# Design review: a minibinder against a Pedobacter DUF3892 protein

The starting design was a helical minibinder of 71 residues, modelled against a DUF3892 domain-containing protein from Pedobacter (possibly a single domain of it). All structures and outcomes here were computed, and none was confirmed by experiment.

Target sequence: MAFEVQIMCVNKTTKPDPHKRISSIGGEHKGKKWHISVETAIRGIEAGHWEFYTLVNDQKRYVEIAVSTQGNKYLATSDSADTLDLIGLENCTVHD

Starting binder: QPVTEEDFRRVRRYFRLLTEYYNNGRDSEAIRRILRELDRMIERFRAFASDDPEAREYYEELKFFKIIFAN

Predicted starting complex, target first:
């Protein structure tokens, strides 16, 4: 069973492609701040180390790996082919 | 000493072993030994994180892994 971790923040790029707009994800797990790149997050999901979810307006949604038409992997929520829940999160304050 | 490709392979092996042990519910001396090795790897990768982007990536991954597995 993989550990479930809530994504609470993201950092964004200026790229117009929404599939490449998020560069990293972060949050707080049992009182400790964390922040990792999307590439690291995907690697661990594929290896079964962890899984992620968002909690927006009391709606829990699991995060999945999606593949763009160009073959690039990205993070999306289970109820959407889009990254809207993730893009709507606040920016990470990464100075710990 | 700089971080080597062998160091990166060891980190991935330790992630796999810890994931397997936690999923199977085993609590053993091997888990404690691996966690101590992860602490040493964290400090080793931290020393090079500002100069080597790959070392920084693994340093952040090791810290995150320890947060989720050690709690």
């Amino acid at each position: 069973m993989a550990f479930e971790v809530q994504i609470m923040c993201v950092n964004k790029t200026t790229k117009p492609d929404p599939h490449k707009r998020i560069s990293s994800i972060g949050g707080e797990h049992k009182g400790k701040k964390w922040h990792i790149s999307v590439e690291t997050a995907i690697r661990g999901i594929e290896a079964g180390h962890w899984e992620f979810y968002t909690l927006v307006n009391d709606q829990k949604r699991y995060v999945e790996i999606a593949v763009s038409t160009q073959g690039n992997k990205y993070l999306a929520t289970s109820d959407s082919a889009d990254t809207l829940d993730l893009i709507g999160l606040e920016n990470c304050t990464v100075h710990d | 000493q700089p971080v080597t490709e062998e160091d990166f392979r060891r980190v991935r092996r330790y992630f796999r072993l810890l994931t397997e042990y936690y999923n199977n519910g085993r609590d053993s001396e091997a888990i404690r030994r691996i966690l101590r090795e992860l602490d040493r790897m964290i400090e080793r990768f931290r020393a090079f994180a500002s100069d080597d982007p790959e070392a920084r990536e693994y340093y952040e991954e090791l810290k995150f892994f320890k947060i989720i597995f050690a709690n």

The binder's third helix made most of the contacts. Its Phe64, Phe65, Ile68 and Phe69 covered a largely aromatic target surface formed by Phe3, Val5, Trp34, Ile36, His49, Trp50 and Phe52, while its Glu57 and Glu61 paired with Arg43 on a target helix. The binder's first helix reached the target's His49 and N-terminus.

Replacements always refer to the binder, and each variant was made from the best design so far, called the baseline.

## 1. Arg12Phe + Glu61Gln + Phe64Ala + Phe69Tyr

Binder Arg12 lay near the like charge of target Arg43, with which Glu61 formed a salt bridge. Phe64 sat among the target's Val5, Trp34, Ile36, Trp50 and Phe52, and Phe69 touched its Phe3.

Given these replacements, the binder was predicted to bind far worse, and it could not be placed reliably. Losing a large nonpolar ring and a salt bridge was a plausible cause, though the effects could not be separated.

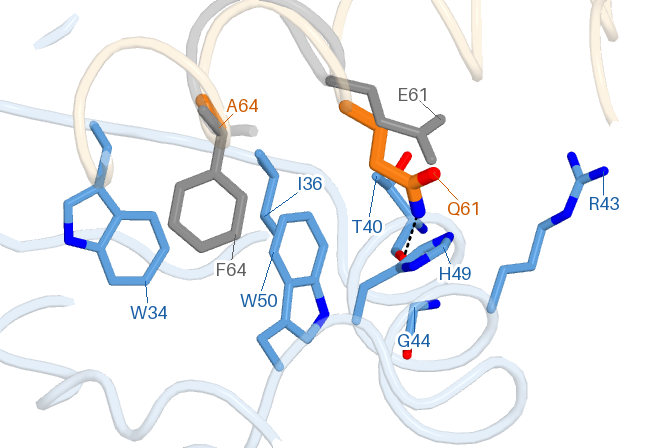
Glu61Gln and Phe64Ala near target Trp34, Ile36, Arg43 and Trp50, with old side chains in gray, new ones in orange and target residues in blue. These views use one predicted model apiece and draw its polar contacts as dashes; only those that persist from model to model count as bonds in the text.

## 2. Ile68Ser

Binder Ile68 rested against the target's Phe3 and Trp50.

The predicted call was a large loss of binding, with no dependable placement. A small, polar serine probably could not cover those rings as isoleucine had.

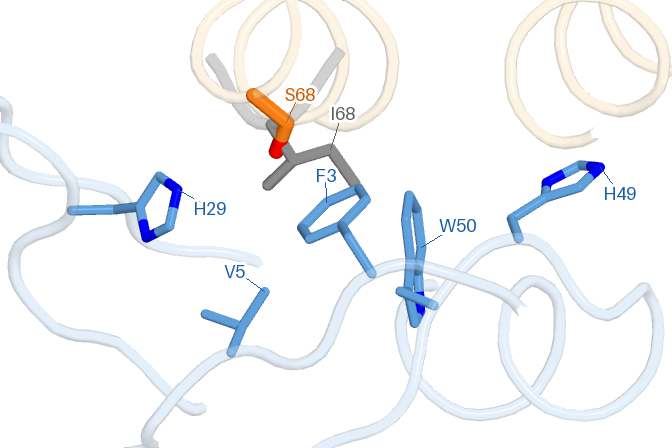
Ile68Ser beside target Phe3, Val5, His29 and Trp50.

## 3. Glu57Thr

Binder Glu57 hydrogen-bonded to target Ser37 and Thr40 and formed a salt bridge with Arg43.

This replacement left modelled binding about the same and was not kept. Thr57 still leaned on Arg43, although the salt bridges from both positions 57 and 61 disappeared. Binder Glu60 took over the hydrogen bonds to Ser37 and Thr40, which may have compensated.

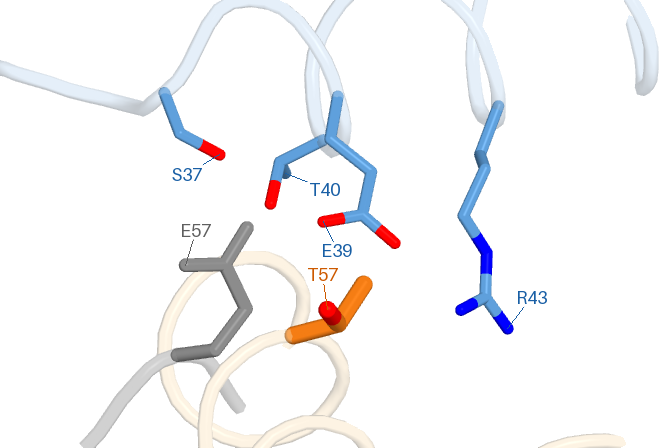
Glu57Thr beside target Ser37, Glu39, Thr40 and Arg43.

## 4. Tyr22Ile + Phe64Ala

Binder Tyr22 touched target Phe3, and Phe64 occupied the nonpolar patch around target Trp34 and Trp50.

With this pair, the binder was expected to bind worse, and its position became uncertain. Alanine likely left the patch underfilled, but Tyr22Ile may have contributed too.

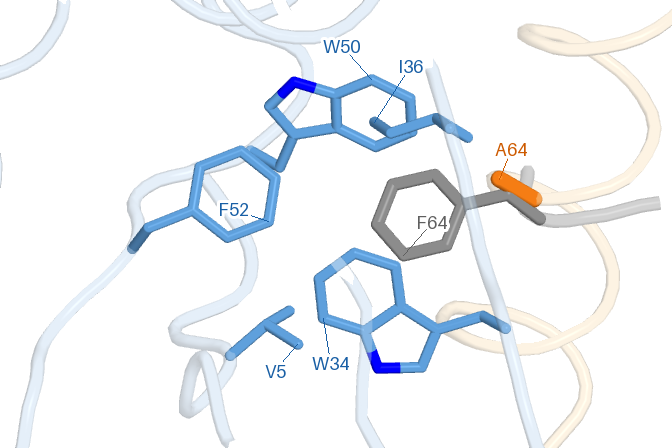
Phe64Ala among target Val5, Trp34, Ile36, Trp50 and Phe52.

## 5. Arg12Asn

Binder Arg12 held a positive charge close to target Arg43.

The prediction was essentially unchanged binding, so the baseline stood. Asn12 made no lasting contact with the target. Removing the like charge brought no clear benefit, suggesting that any repulsion had been mild.

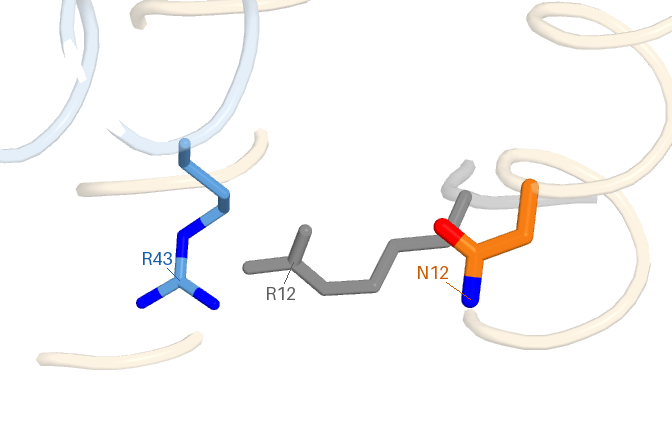
Arg12Asn with target Arg43.

## 6. Phe64Tyr + Ile68Asp

Binder Phe64 and Ile68 both touched target Trp50, with Ile68 also reaching Phe3.

Together, the replacements sharply worsened predicted binding and left no trustworthy model of the complex. Each brought a polar group to a nonpolar surface, where shedding water would probably be costly, especially for a charged aspartate.

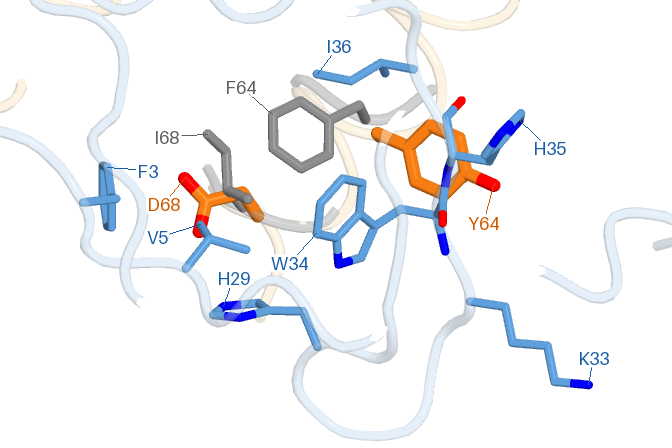
Phe64Tyr + Ile68Asp, laid onto the earlier design's pose, near target Phe3, Val5, His29, Trp34 and Ile36.

## 7. Phe64Tyr

This variant added only a hydroxyl to binder Phe64, whose ring lay against the target's Val5, Trp34, Ile36, Trp50 and Phe52.

On its own, the replacement was predicted to make binding far worse, again without a reliable placement. The patch seemingly lacked either room for the hydroxyl or a hydrogen-bond partner for it.

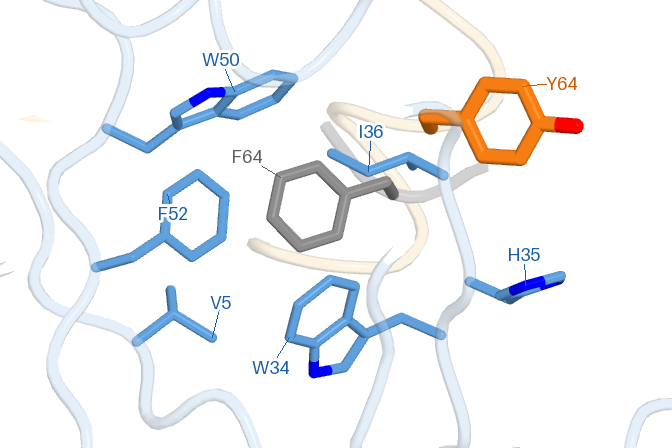
Phe64Tyr among target Val5, Trp34, Ile36, Trp50 and Phe52.

## 8. Phe69Ile

Binder Phe69, at the end of the third helix, touched target Phe3.

The computed result was little change in binding, and the variant was set aside. Ile69 kept the same contact, so an aromatic ring appeared unnecessary there.

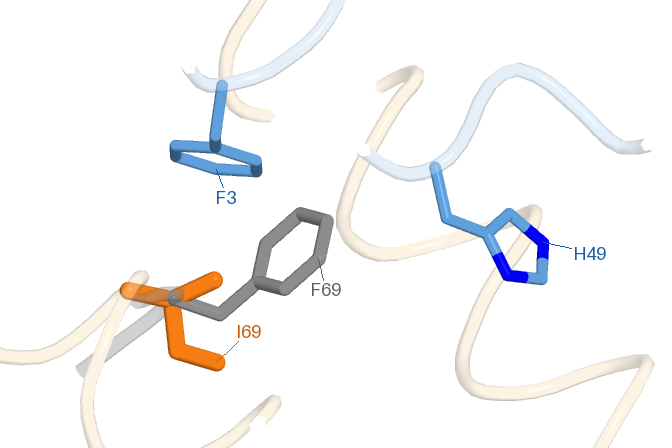
Phe69Ile beside target Phe3 and His49.

## 9. Phe15Trp + Glu57Lys + Glu61Trp + Phe64Glu

Binder Phe15 lay against target His49, Glu57 and Glu61 paired with target Arg43, and Phe64 filled the nonpolar patch.

This combination greatly reduced predicted binding, and no convincing arrangement emerged. A carboxylate in the patch, a lysine facing Arg43 or the bulk of the tryptophans could each have been responsible.

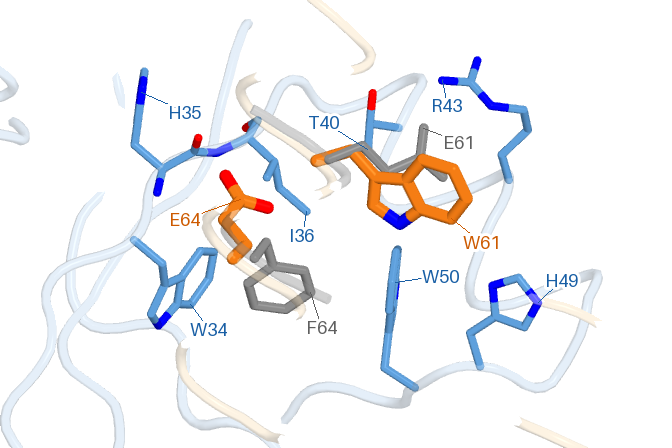
Phe64Glu and Glu61Trp, laid onto the earlier design's pose, near target Trp34, Ile36, Arg43 and Trp50.

## 10. Phe65Gln + Ile67Glu

Binder Phe65 covered target His49 and Trp50, while Ile67 lay along target His29 and Lys32.

With both replaced, the binder was expected to bind far worse, and its placement was unresolved. Glutamate might in principle pair with Lys32, but giving up nonpolar side chains at both positions probably outweighed any such attraction.

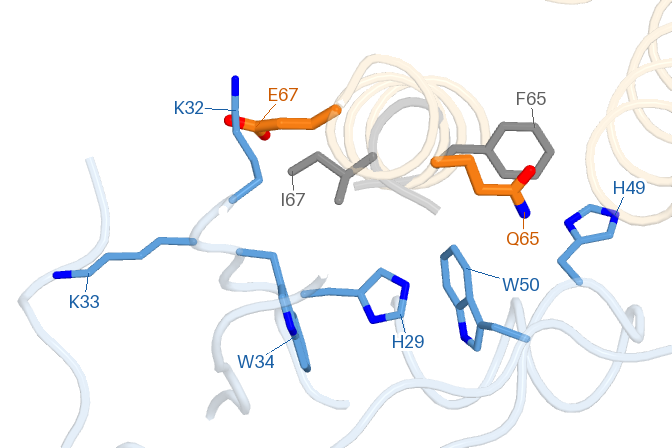
Phe65Gln + Ile67Glu near target His29, Lys32, His49 and Trp50.

## 11. Phe64Leu

Binder Phe64 spanned the patch from target Val5 and Phe52 to Trp34, Ile36 and Trp50.

The predicted call was far better binding, and this variant became the baseline. Leu64 touched Trp34, Trp50 and Phe52, while binder Glu60 now met Ile36 and hydrogen-bonded to the side chain and backbone of Ser37. The gain came despite the loss of Glu61's salt bridge. Leucine perhaps let the helix seat better, being more compact than phenylalanine or tyrosine, fuller than alanine and, unlike glutamate, nonpolar.

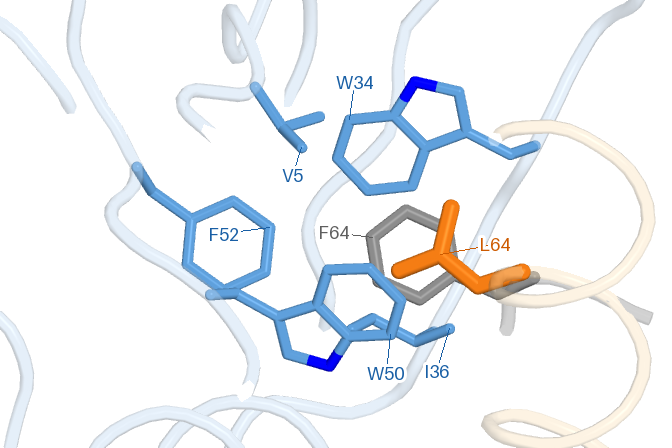
Phe64Leu among target Val5, Trp34, Ile36, Trp50 and Phe52.

## 12. Glu61Gln

In the new baseline, binder Glu61 hydrogen-bonded to target His49 and Trp50 and also lay against the Trp50 ring.

The replacement made modelled binding far worse. Gln61 still touched Trp50 but lost the hydrogen bonds. The amide may have stayed too polar for the site without matching the carboxylate as a hydrogen-bond acceptor.

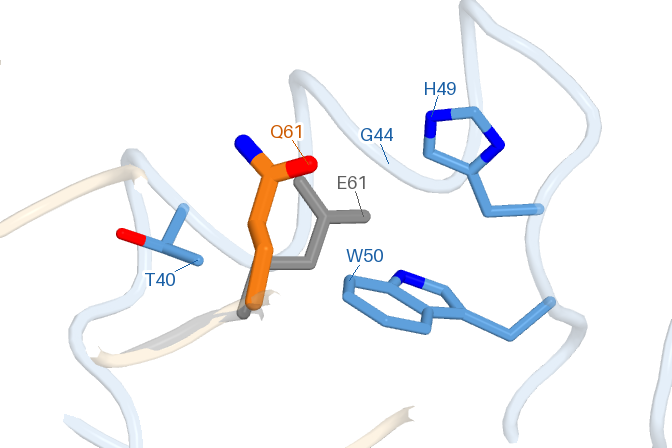
Glu61Gln beside target Thr40, Gly44, His49 and Trp50.

## 13. Glu61Lys + Ile67Leu + Phe69Met + Ala70His

Binder Glu61 bonded to target His49 and Trp50, and Ile67 touched target His29, Lys32 and Trp34. Phe69 met the target's Phe3, and Ala70 only grazed its Lys32.

Given this set, the binder was predicted to bind far worse and had no well-defined position. Charge reversal at 61, near target Arg43, was the likeliest suspect, but it was not tested alone.

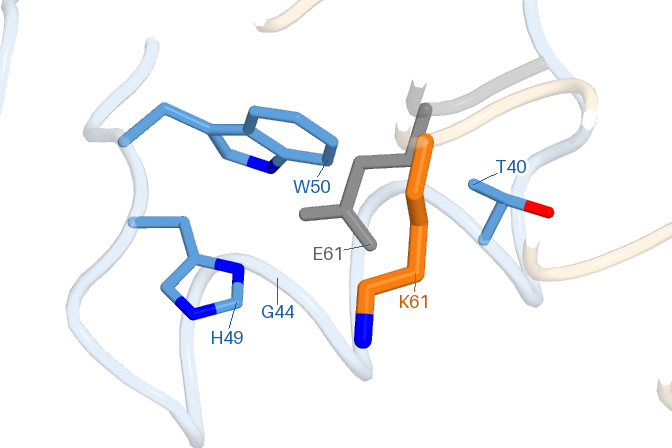
Glu61Lys beside target Thr40, Gly44, His49 and Trp50.

## 14. Leu17Arg + Tyr22His

Binder Leu17 had no persistent contact with the target, and Tyr22 rested on target Phe3.

The prediction was better binding, and both replacements were carried forward. His22 kept the Phe3 contact, and Arg17 remained out of contact. The contacts did not explain the gain.

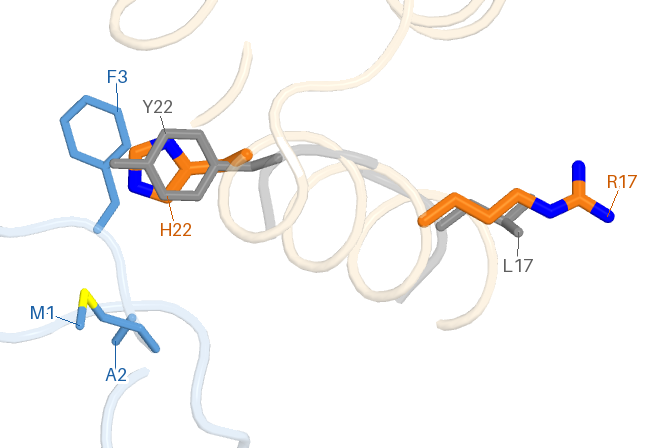
Tyr22His and Leu17Arg, with target Met1, Ala2 and Phe3.

## 15. Thr19Leu + Glu61Met + Ile67Val + Ile68Leu

Binder Thr19 brushed target Gly48 and His49. In this baseline, Glu61 had both its salt bridge to target Arg43 and its hydrogen bonds to His49 and Trp50. Ile67 touched the target's His29, Lys32 and Trp34, and Ile68 its Phe3, Val5, His29 and Trp50.

The set improved predicted binding and became the baseline. Leu19 settled against His49, and Met61 lay along Thr40, Arg43 and Trp50. Val67 kept Lys32 and Trp34, and Leu68 kept Phe3, Val5 and His29. Nonpolar contact may have made up for Glu61's bonds in a way glutamine could not, although no single replacement could be credited.

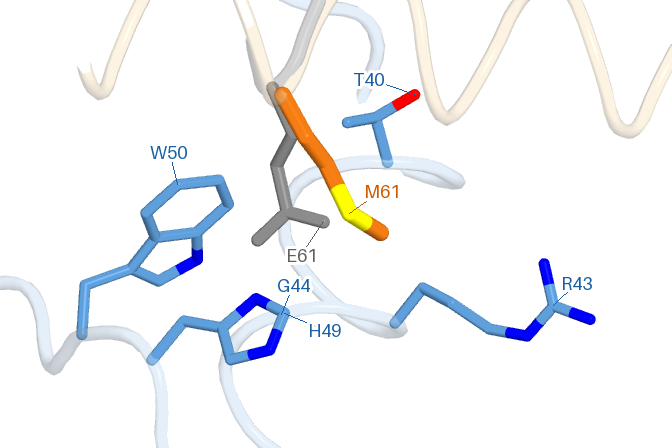
Glu61Met beside target Thr40, Arg43, His49 and Trp50.

## 16. Ser28Glu + Glu57Ile

Binder Ser28, on the second helix, stayed clear of the target, while Glu57 formed a salt bridge with target Arg43.

With this pair, the binder was expected to bind better, and both were kept. Glu28 made no regular contact. Ile57 lay against target Glu39, Thr40 and Arg43, and new salt bridges joined binder Glu54 to Arg43 and binder Arg56 to Glu39. Isoleucine may have covered this helix more fully than threonine while its neighbours paired the charges, but an indirect role for Glu28 remained possible.

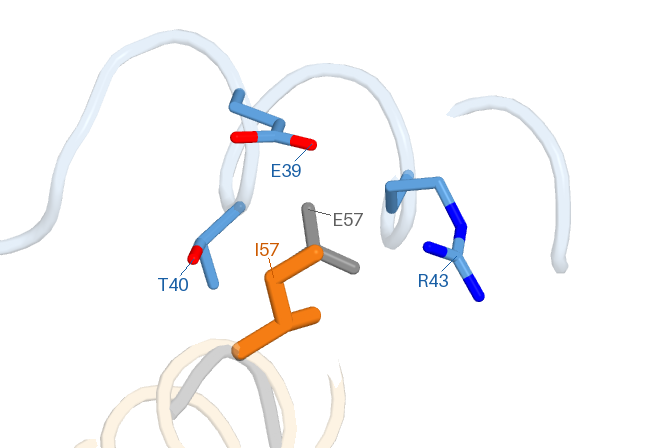
Glu57Ile beside target Glu39, Thr40 and Arg43.

## The resulting design

Variant 16 was the best overall, with a confidently modelled interface and far better predicted binding than the start. It carried Leu17Arg + Thr19Leu + Tyr22His + Ser28Glu + Glu57Ile + Glu61Met + Phe64Leu + Ile67Val + Ile68Leu.

Final binder: QPVTEEDFRRVRRYFRRLLEYHNNGRDEEAIRRILRELDRMIERFRAFASDDPEARIYYEMLKLFKVLFAN

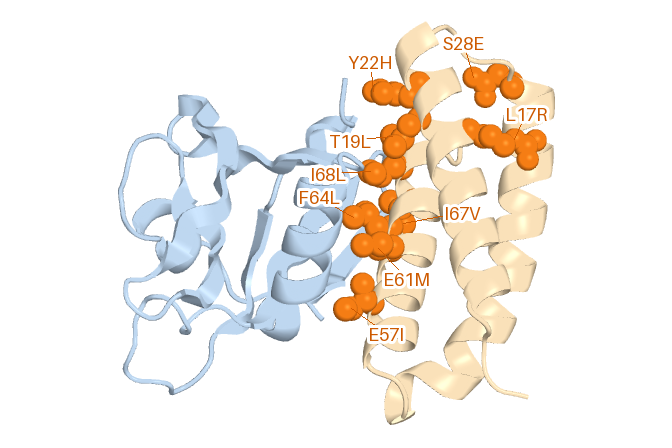
The whole final complex, with the target in pale blue, the binder in pale orange and side chains that differ from the start as orange spheres.

## What this target wants

The predictions favored a nonpolar face on the binder's third helix. The clearest preference was leucine at 64, against target Trp34, Ile36 and Trp50. Position 68 suited leucine or isoleucine near target Phe3, and 69 accepted phenylalanine or isoleucine. With less direct evidence, the models supported phenylalanine at 65, valine or isoleucine at 67, and Phe15 and Leu19 against target His49.

Along the target's helix, the best design combined isoleucine at 57 and methionine at 61 with polar neighbours: binder Glu54 for Arg43, Arg56 for Glu39, and Glu60 for Ser37 and Thr40. Glutamate was also workable at 57 and 61.

The predictions argued most directly against tyrosine at 64, serine at 68 and glutamine at 61. Alanine or glutamate at 64, aspartate at 68, lysine at 57 or 61, tryptophan at 15 or 61, and polar residues at 65 and 67 appeared only in unfavorable combinations, so the case against each was less certain.